The starting design is a 70-residue helical minibinder, and its target is a drug:proton antiporter from Pseudomonadota, or possibly one domain of it.

Target sequence: MSHPTFVLLYVDSPARSEKFYTKLLGTPAIESSPTFALFALQPGLMLGLWQRDGVEPAASAPAGGNELAFAVENNEAVLATDPDGHRLRVFAPAK

Starting design: SARRRRAERIVREQIRILREAGETKLADILQAILNGDRSAAEDPEARRVDEYDEDTQIAFFRAFVALMNR

All structures and binding effects here are inferred by computation, not measured.

The binder docks mainly through helix 5. Its Glu54, Asp55, Ile58 and Arg62 meet a target helix carrying Phe20, Lys23 and Leu24. Binder Phe61 reaches both that helix and the target's strands, where binder Gln57, Phe60 and Phe64 also rest. Helix 4 adds strand contacts, while helix 3 and the binder's C-terminal end reach a target loop.

## Candidate 1: Arg16Ala

Arg16, in binder helix 1, has no lasting contact with the target. The predicted verdict on Arg16Ala is that it is inconsequential. Alanine makes no contact either, and the starting design stays.

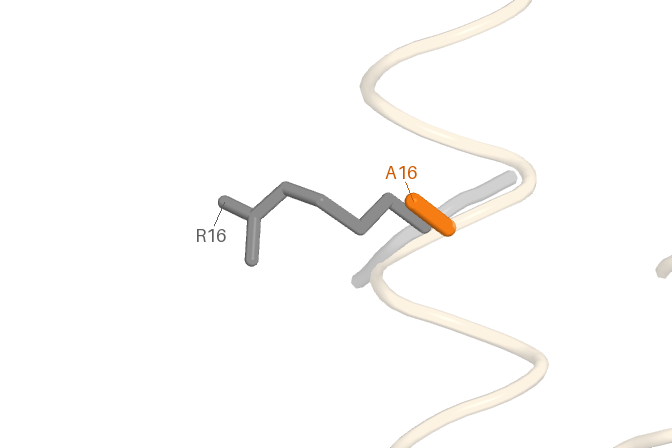
Arg16Ala, old side chain in gray and new in orange, with no target residue (blue in close-ups) near enough to draw. Each close-up shows one of several predicted models, with close polar atoms joined by dashes; some don't hold up in repeat predictions, and the text doesn't count them.

## Candidate 2: Arg38Ile, Ile58Val, Phe64Tyr, Val65Ala

Binder Arg38, in helix 3, forms a salt bridge with target Glu73. In helix 5, Ile58 lies against target Phe20, Lys23 and Leu24, Phe64 covers target Asn75, Leu79 and Val90, and Val65 grazes target Val72 and Val90. Together, the mutations make the predicted interaction weaker and are dropped.

Val58 and Tyr64 keep their partners, with new hydrogen bonds from Tyr64 to target Asn75 and between the backbones of binder Met68 and target Glu73. However, the salt bridge goes and Ala65 no longer reaches Val90. Either loss could matter.

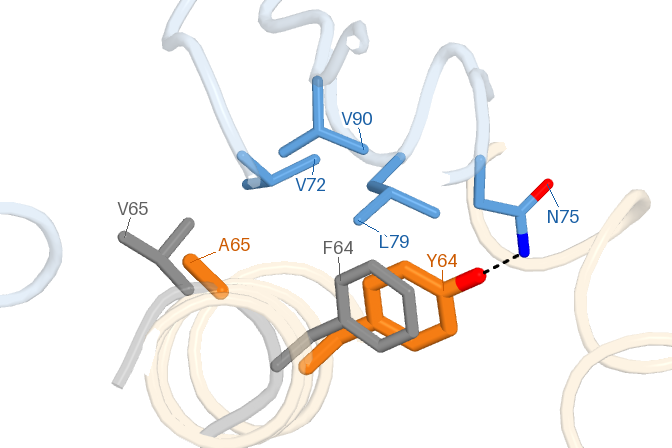
Phe64Tyr and Val65Ala with target Val72, Asn75, Leu79 and Val90.

## Candidate 3: Val11Gly

Val11, in binder helix 1, lies outside the interface. Val11Gly is predicted to bind more tightly and becomes the best design so far. Glycine does not engage the target either, so contacts do not explain the gain.

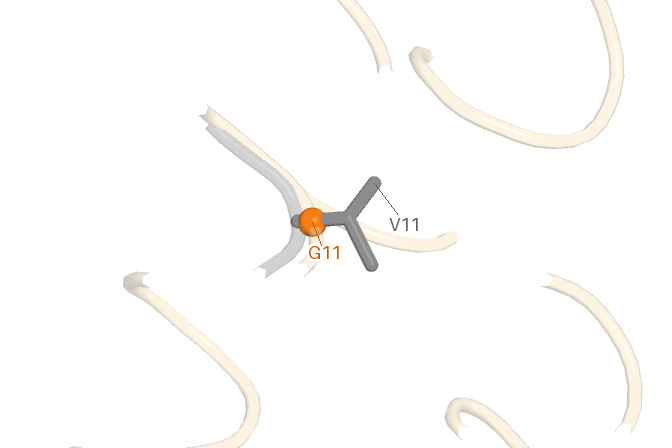
Val11Gly, with no target residue near enough to draw.

## Candidate 4: Asp43Asn

Asp43 sits in a binder loop without a steady target partner. For Asp43Asn, the computed verdict is neutral, and it is not kept. The uncharged amide finds no partner either.

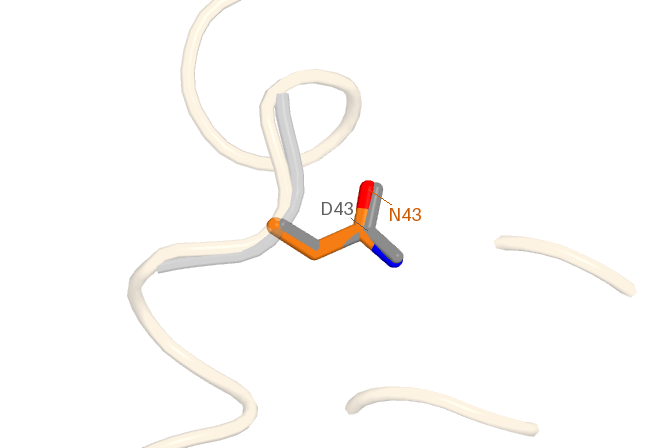
Asp43Asn, with no target residue within drawing range.

## Candidate 5: Arg47Glu, Asp50Leu, Phe61Trp, Met68Leu

In binder helix 4, Arg47 brushes target Ala77 and Asp50 rests on target Val78. In helix 5, Phe61 sits among target Leu24, Phe70, Leu79 and Leu88, and Met68 meets target Val72 and Asn74. The resulting binder is modelled as looser than the best design so far and is set aside.

Leu50 extends to target Leu79 and Ala80, Leu68 trades Asn74 for Asn75, and binder Val65 settles on Val72. Glu47 loses its contact, and Trp61 loses Leu88. This candidate alone cannot show which change is responsible.

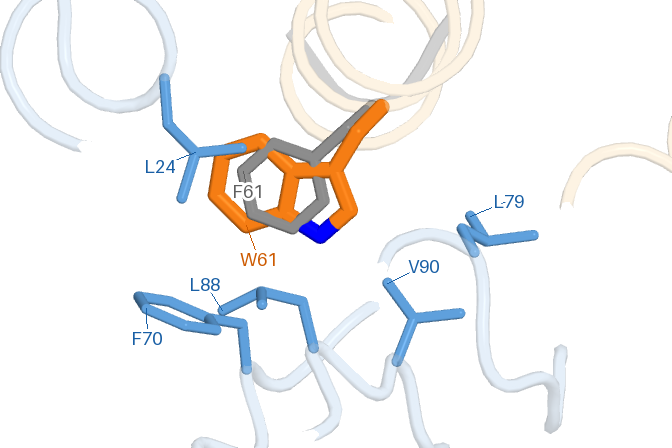
Phe61Trp with target Leu24, Phe70, Leu79, Leu88 and Val90.

## Candidate 6: Phe61Trp

Binder Phe61 now changes alone, within the same hydrophobic cluster. The Phe61Trp variant is expected to bind less strongly, so phenylalanine stays. Tryptophan again misses target Leu88, suggesting that its larger ring fits poorly. This could account for the previous loss too.

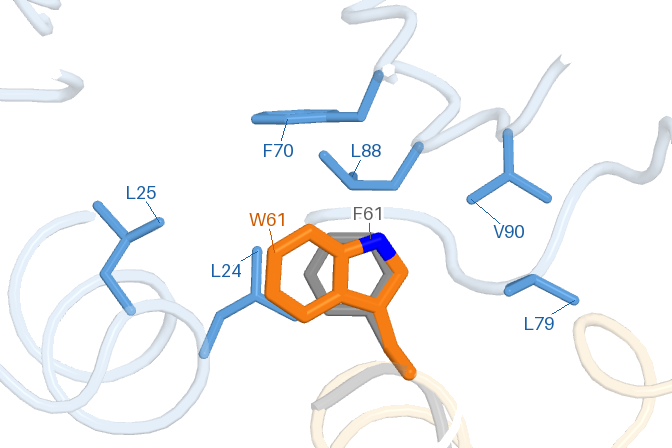
Phe61Trp with target Leu24, Leu25, Phe70, Leu79, Leu88 and Val90.

## Candidate 7: Asp50Thr

Binder Asp50 touches only Val78, on a target strand. Asp50Thr is predicted to be beneficial and is carried forward. Threonine spans target Val78, Leu79 and Ala80. Removing a charge beside this nonpolar stretch probably helps, and the wider contact may contribute.

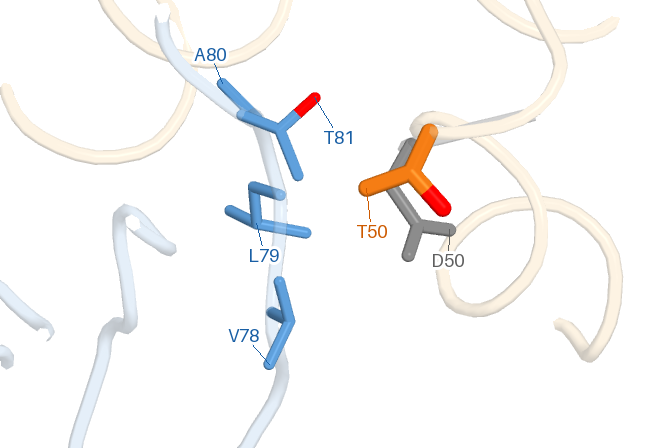
Asp50Thr with target Val78, Leu79, Ala80 and Thr81.

## Candidate 8: Glu42Thr

Glu42, in binder helix 3, only skims target Asn75. The computed verdict on Glu42Thr is a large loss, and the candidate is dropped.

Threonine skims the same residue. Elsewhere, binder Phe60, Met68 and Asn69 lose their packing against target Leu79, Asn74 and Val72, respectively, while binder Arg62 gains a hydrogen bond to the backbone of target Lys23. The binder may have shifted, for reasons the local contact does not reveal.

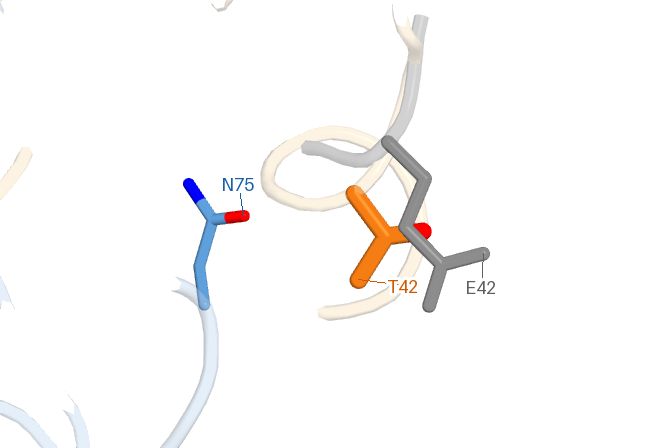
Glu42Thr beside target Asn75.

## Candidate 9: Ile58Leu

Binder Ile58 lies against Phe20, Lys23 and Leu24 of the target helix. Relative to the best design so far, Ile58Leu weakens the predicted interaction and is not kept. The partners are unchanged, so shape may be the cause: a side chain that branches next to the backbone may fit better.

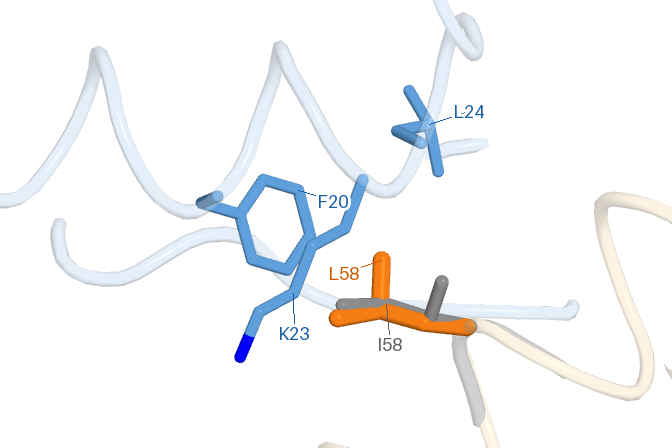
Ile58Leu with target Phe20, Lys23 and Leu24.

## Candidate 10: Ala41Ser, Glu42Asp, Glu54Lys, Asp55Leu

In binder helix 3, the Ala41 backbone hydrogen-bonds to target Asn75, which Glu42 grazes. In helix 5, Glu54 rests on target Phe20 and Asp55 forms a salt bridge with target Lys23. Binding is predicted to be far looser, and the set is discarded.

The binder cannot be placed reliably, so its new contacts are unknown. Losing the salt bridge while adding positive charge near Lys23 is one possible cause.

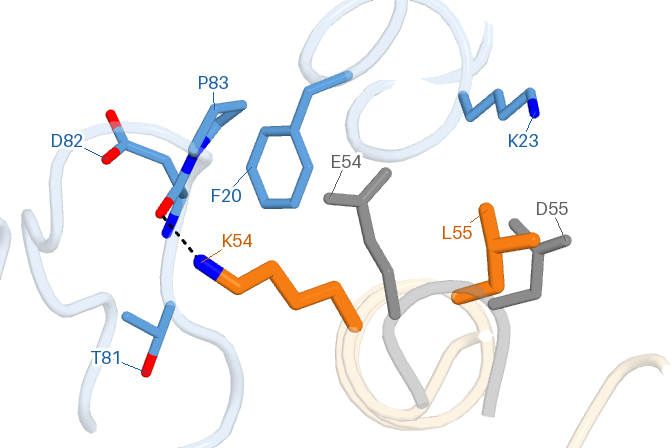
Glu54Lys and Asp55Leu with target Phe20, Lys23, Thr81, Asp82 and Pro83.

## Candidate 11: Ile33Leu, Glu42Ser, Ala46Leu, Met68Leu

Binder Ile33, in helix 2, has no target partner. Glu42 brushes target Asn75, Ala46 in helix 4 brushes target Leu79, and Met68 meets target Val72 and Asn74. The result is modelled as about as tight as the best design so far, which stays.

Leu46 rests on target Ala77, Leu68 keeps only Val72, and the other two positions behave as before. The effects may be small or may cancel.

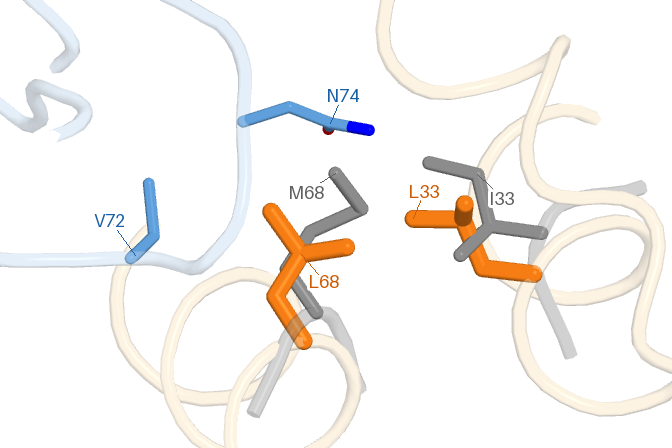
Met68Leu and Ile33Leu, with target Val72 and Asn74.

## Candidate 12: Glu54Val, Arg62Trp, Phe64Trp, Met68His

Along binder helix 5, Glu54 touches target Phe20 and Arg62 touches target Leu24. Phe64 covers target Asn75, Leu79 and Val90, and Met68 meets target Val72 and Asn74. This variant is expected to bind far less strongly and is dropped.

Val54 keeps Phe20, Trp64 adds target Glu76 and Ala77, and Trp62 and His68 hydrogen-bond to the target backbone at Leu24 and Glu73. Yet binder Ala41, Thr50 and Phe60 lose their contacts with target Asn75, Ala80 and Leu79, respectively. The added bulk may unseat the binder, though no mutation is isolated.

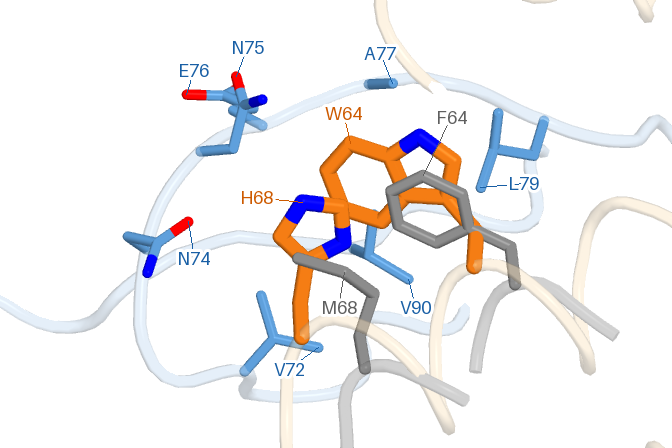
Phe64Trp and Met68His with target Val72, Asn74, Asn75, Glu76, Ala77, Leu79 and Val90.

## Candidate 13: Arg62His

Binder Arg62 leans on target Leu24. Arg62His is predicted to be strongly detrimental, so arginine stays.

Histidine exchanges that packing for a hydrogen bond to the Leu24 backbone. Binder Glu42 and Met68 gain contacts with the target loop, but the binder's Arg38 salt bridge, Ala41 hydrogen bond and Phe60 packing disappear. As with tryptophan, a rigid ring may be a poor substitute for arginine's flexible chain.

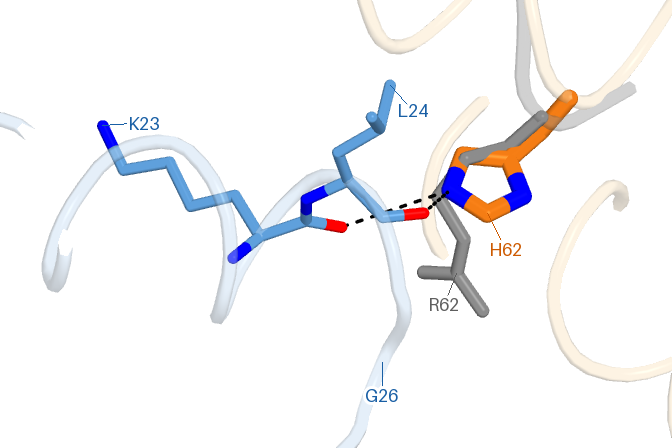
Arg62His with target Lys23, Leu24 and Gly26.

## Candidate 14: Glu42Leu

Binder Glu42 makes only glancing contact with target Asn75. The computed verdict on Glu42Leu is neutral, and it is not adopted. Leucine touches Asn75 just as lightly, suggesting that the negative charge is dispensable.

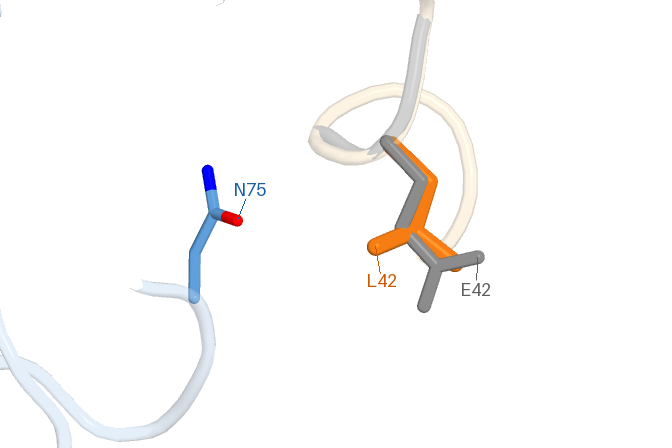
Glu42Leu beside target Asn75.

## Candidate 15: Glu42Ser, Thr50Ala, Ile58Val, Met68Gln

Binder Glu42 grazes target Asn75, Thr50 spans target Val78 to Ala80, Ile58 sits on the target helix, and Met68 meets target Val72 and Asn74. Predicted binding is on par with the best design so far, which is retained.

Ala50 keeps only Val78, Val58 holds its partners, and Ser42 brushes Asn74 instead. Gln68 hydrogen-bonds to the Asn74 backbone and binder Arg47 to Asn75, while binder Asn69 leaves Val72. New polar contacts may offset the lost packing.

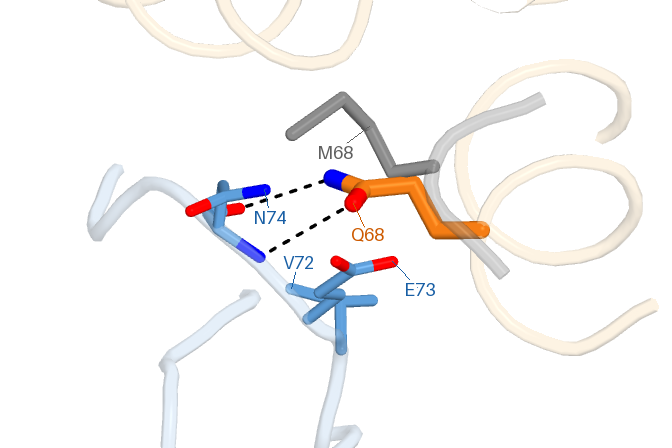
Met68Gln with target Val72, Glu73 and Asn74.

## Candidate 16: Phe61His

Binder Phe61 nestles among target Leu24, Phe70, Leu79 and Leu88. With Phe61His, the binder is modelled as far looser, and the mutation is discarded.

Histidine reaches only Leu24 and Phe70. Binder Arg62 and Val65 gain contacts, but Ala41, Phe60 and Met68 lose some. A smaller, polar ring probably cannot fill this hydrophobic site.

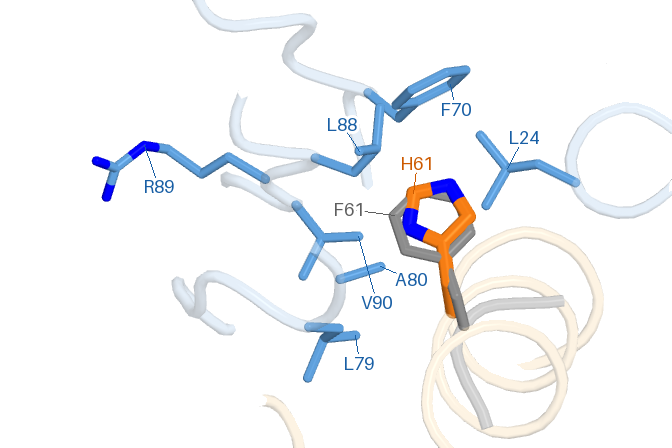
Phe61His with target Leu24, Phe70, Leu79, Ala80, Leu88, Arg89 and Val90.

## Candidate 17: Glu42Thr, Asp43Asn, Ala46Val, Arg70Pro

Binder Glu42 and Ala46 lightly touch target Asn75 and Leu79, respectively, while its loop residues Asp43 and Arg70 have no steady partners. This variant is expected to bind more strongly, and all four mutations are kept.

Pro70 rests on target Ala71 and Val72, Val46 brushes target Asn75 and Ala77 to Leu79, and Thr42 grazes target Asn74 and Asn75. Binder Arg47 hydrogen-bonds to Asn75, Met68 trades Asn74 for a backbone hydrogen bond with target Glu73, and Asn69 releases Ala71 and Val72.

The new nonpolar contacts may help, but no single mutation can be credited. Alone, Glu42Thr gives a large predicted loss and Asp43Asn is neutral, so a mutation's effect appears to depend on its company.

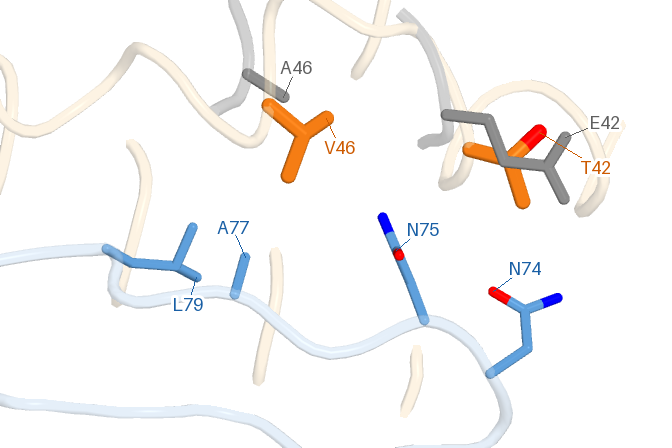
Ala46Val and Glu42Thr with target Asn74, Asn75, Ala77 and Leu79.

## What this target wants

Candidate 17 is the best design overall and is predicted to bind far better than the start. It carries Val11Gly, Glu42Thr, Asp43Asn, Ala46Val, Asp50Thr and Arg70Pro.

Final design: SARRRRAERIGREQIRILREAGETKLADILQAILNGDRSAATNPEVRRVTEYDEDTQIAFFRAFVALMNP

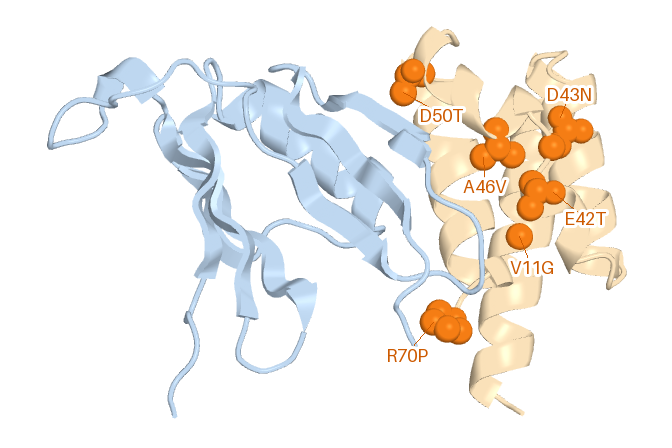
The final complex, with the target pale blue, the binder pale orange and the side chains that differ from the start as orange spheres.

The predictions favor a closely fitted hydrophobic face on binder helix 5: phenylalanine at 61 among target Leu24, Phe70, Leu79 and Leu88, with isoleucine at 58 and arginine at 62 against the target helix. Binder Phe60, Phe64 and Met68 extend that face. At binder position 50, they favor uncharged threonine over aspartate.

Around this core, the favored design keeps salt bridges from binder Arg38 and Asp55 to target Glu73 and Lys23, makes hydrogen bonds through binder Ala41, Arg47 and Gln57, and places nonpolar residues at 46 and 70. None of these is tested alone. Glycine at binder position 11 is favored without an evident reason, and position 42 depends on context.

The predictions argue against tryptophan or histidine at 61, leucine at 58 and histidine at 62. They also caution against gaining local contacts at the expense of those elsewhere in the interface.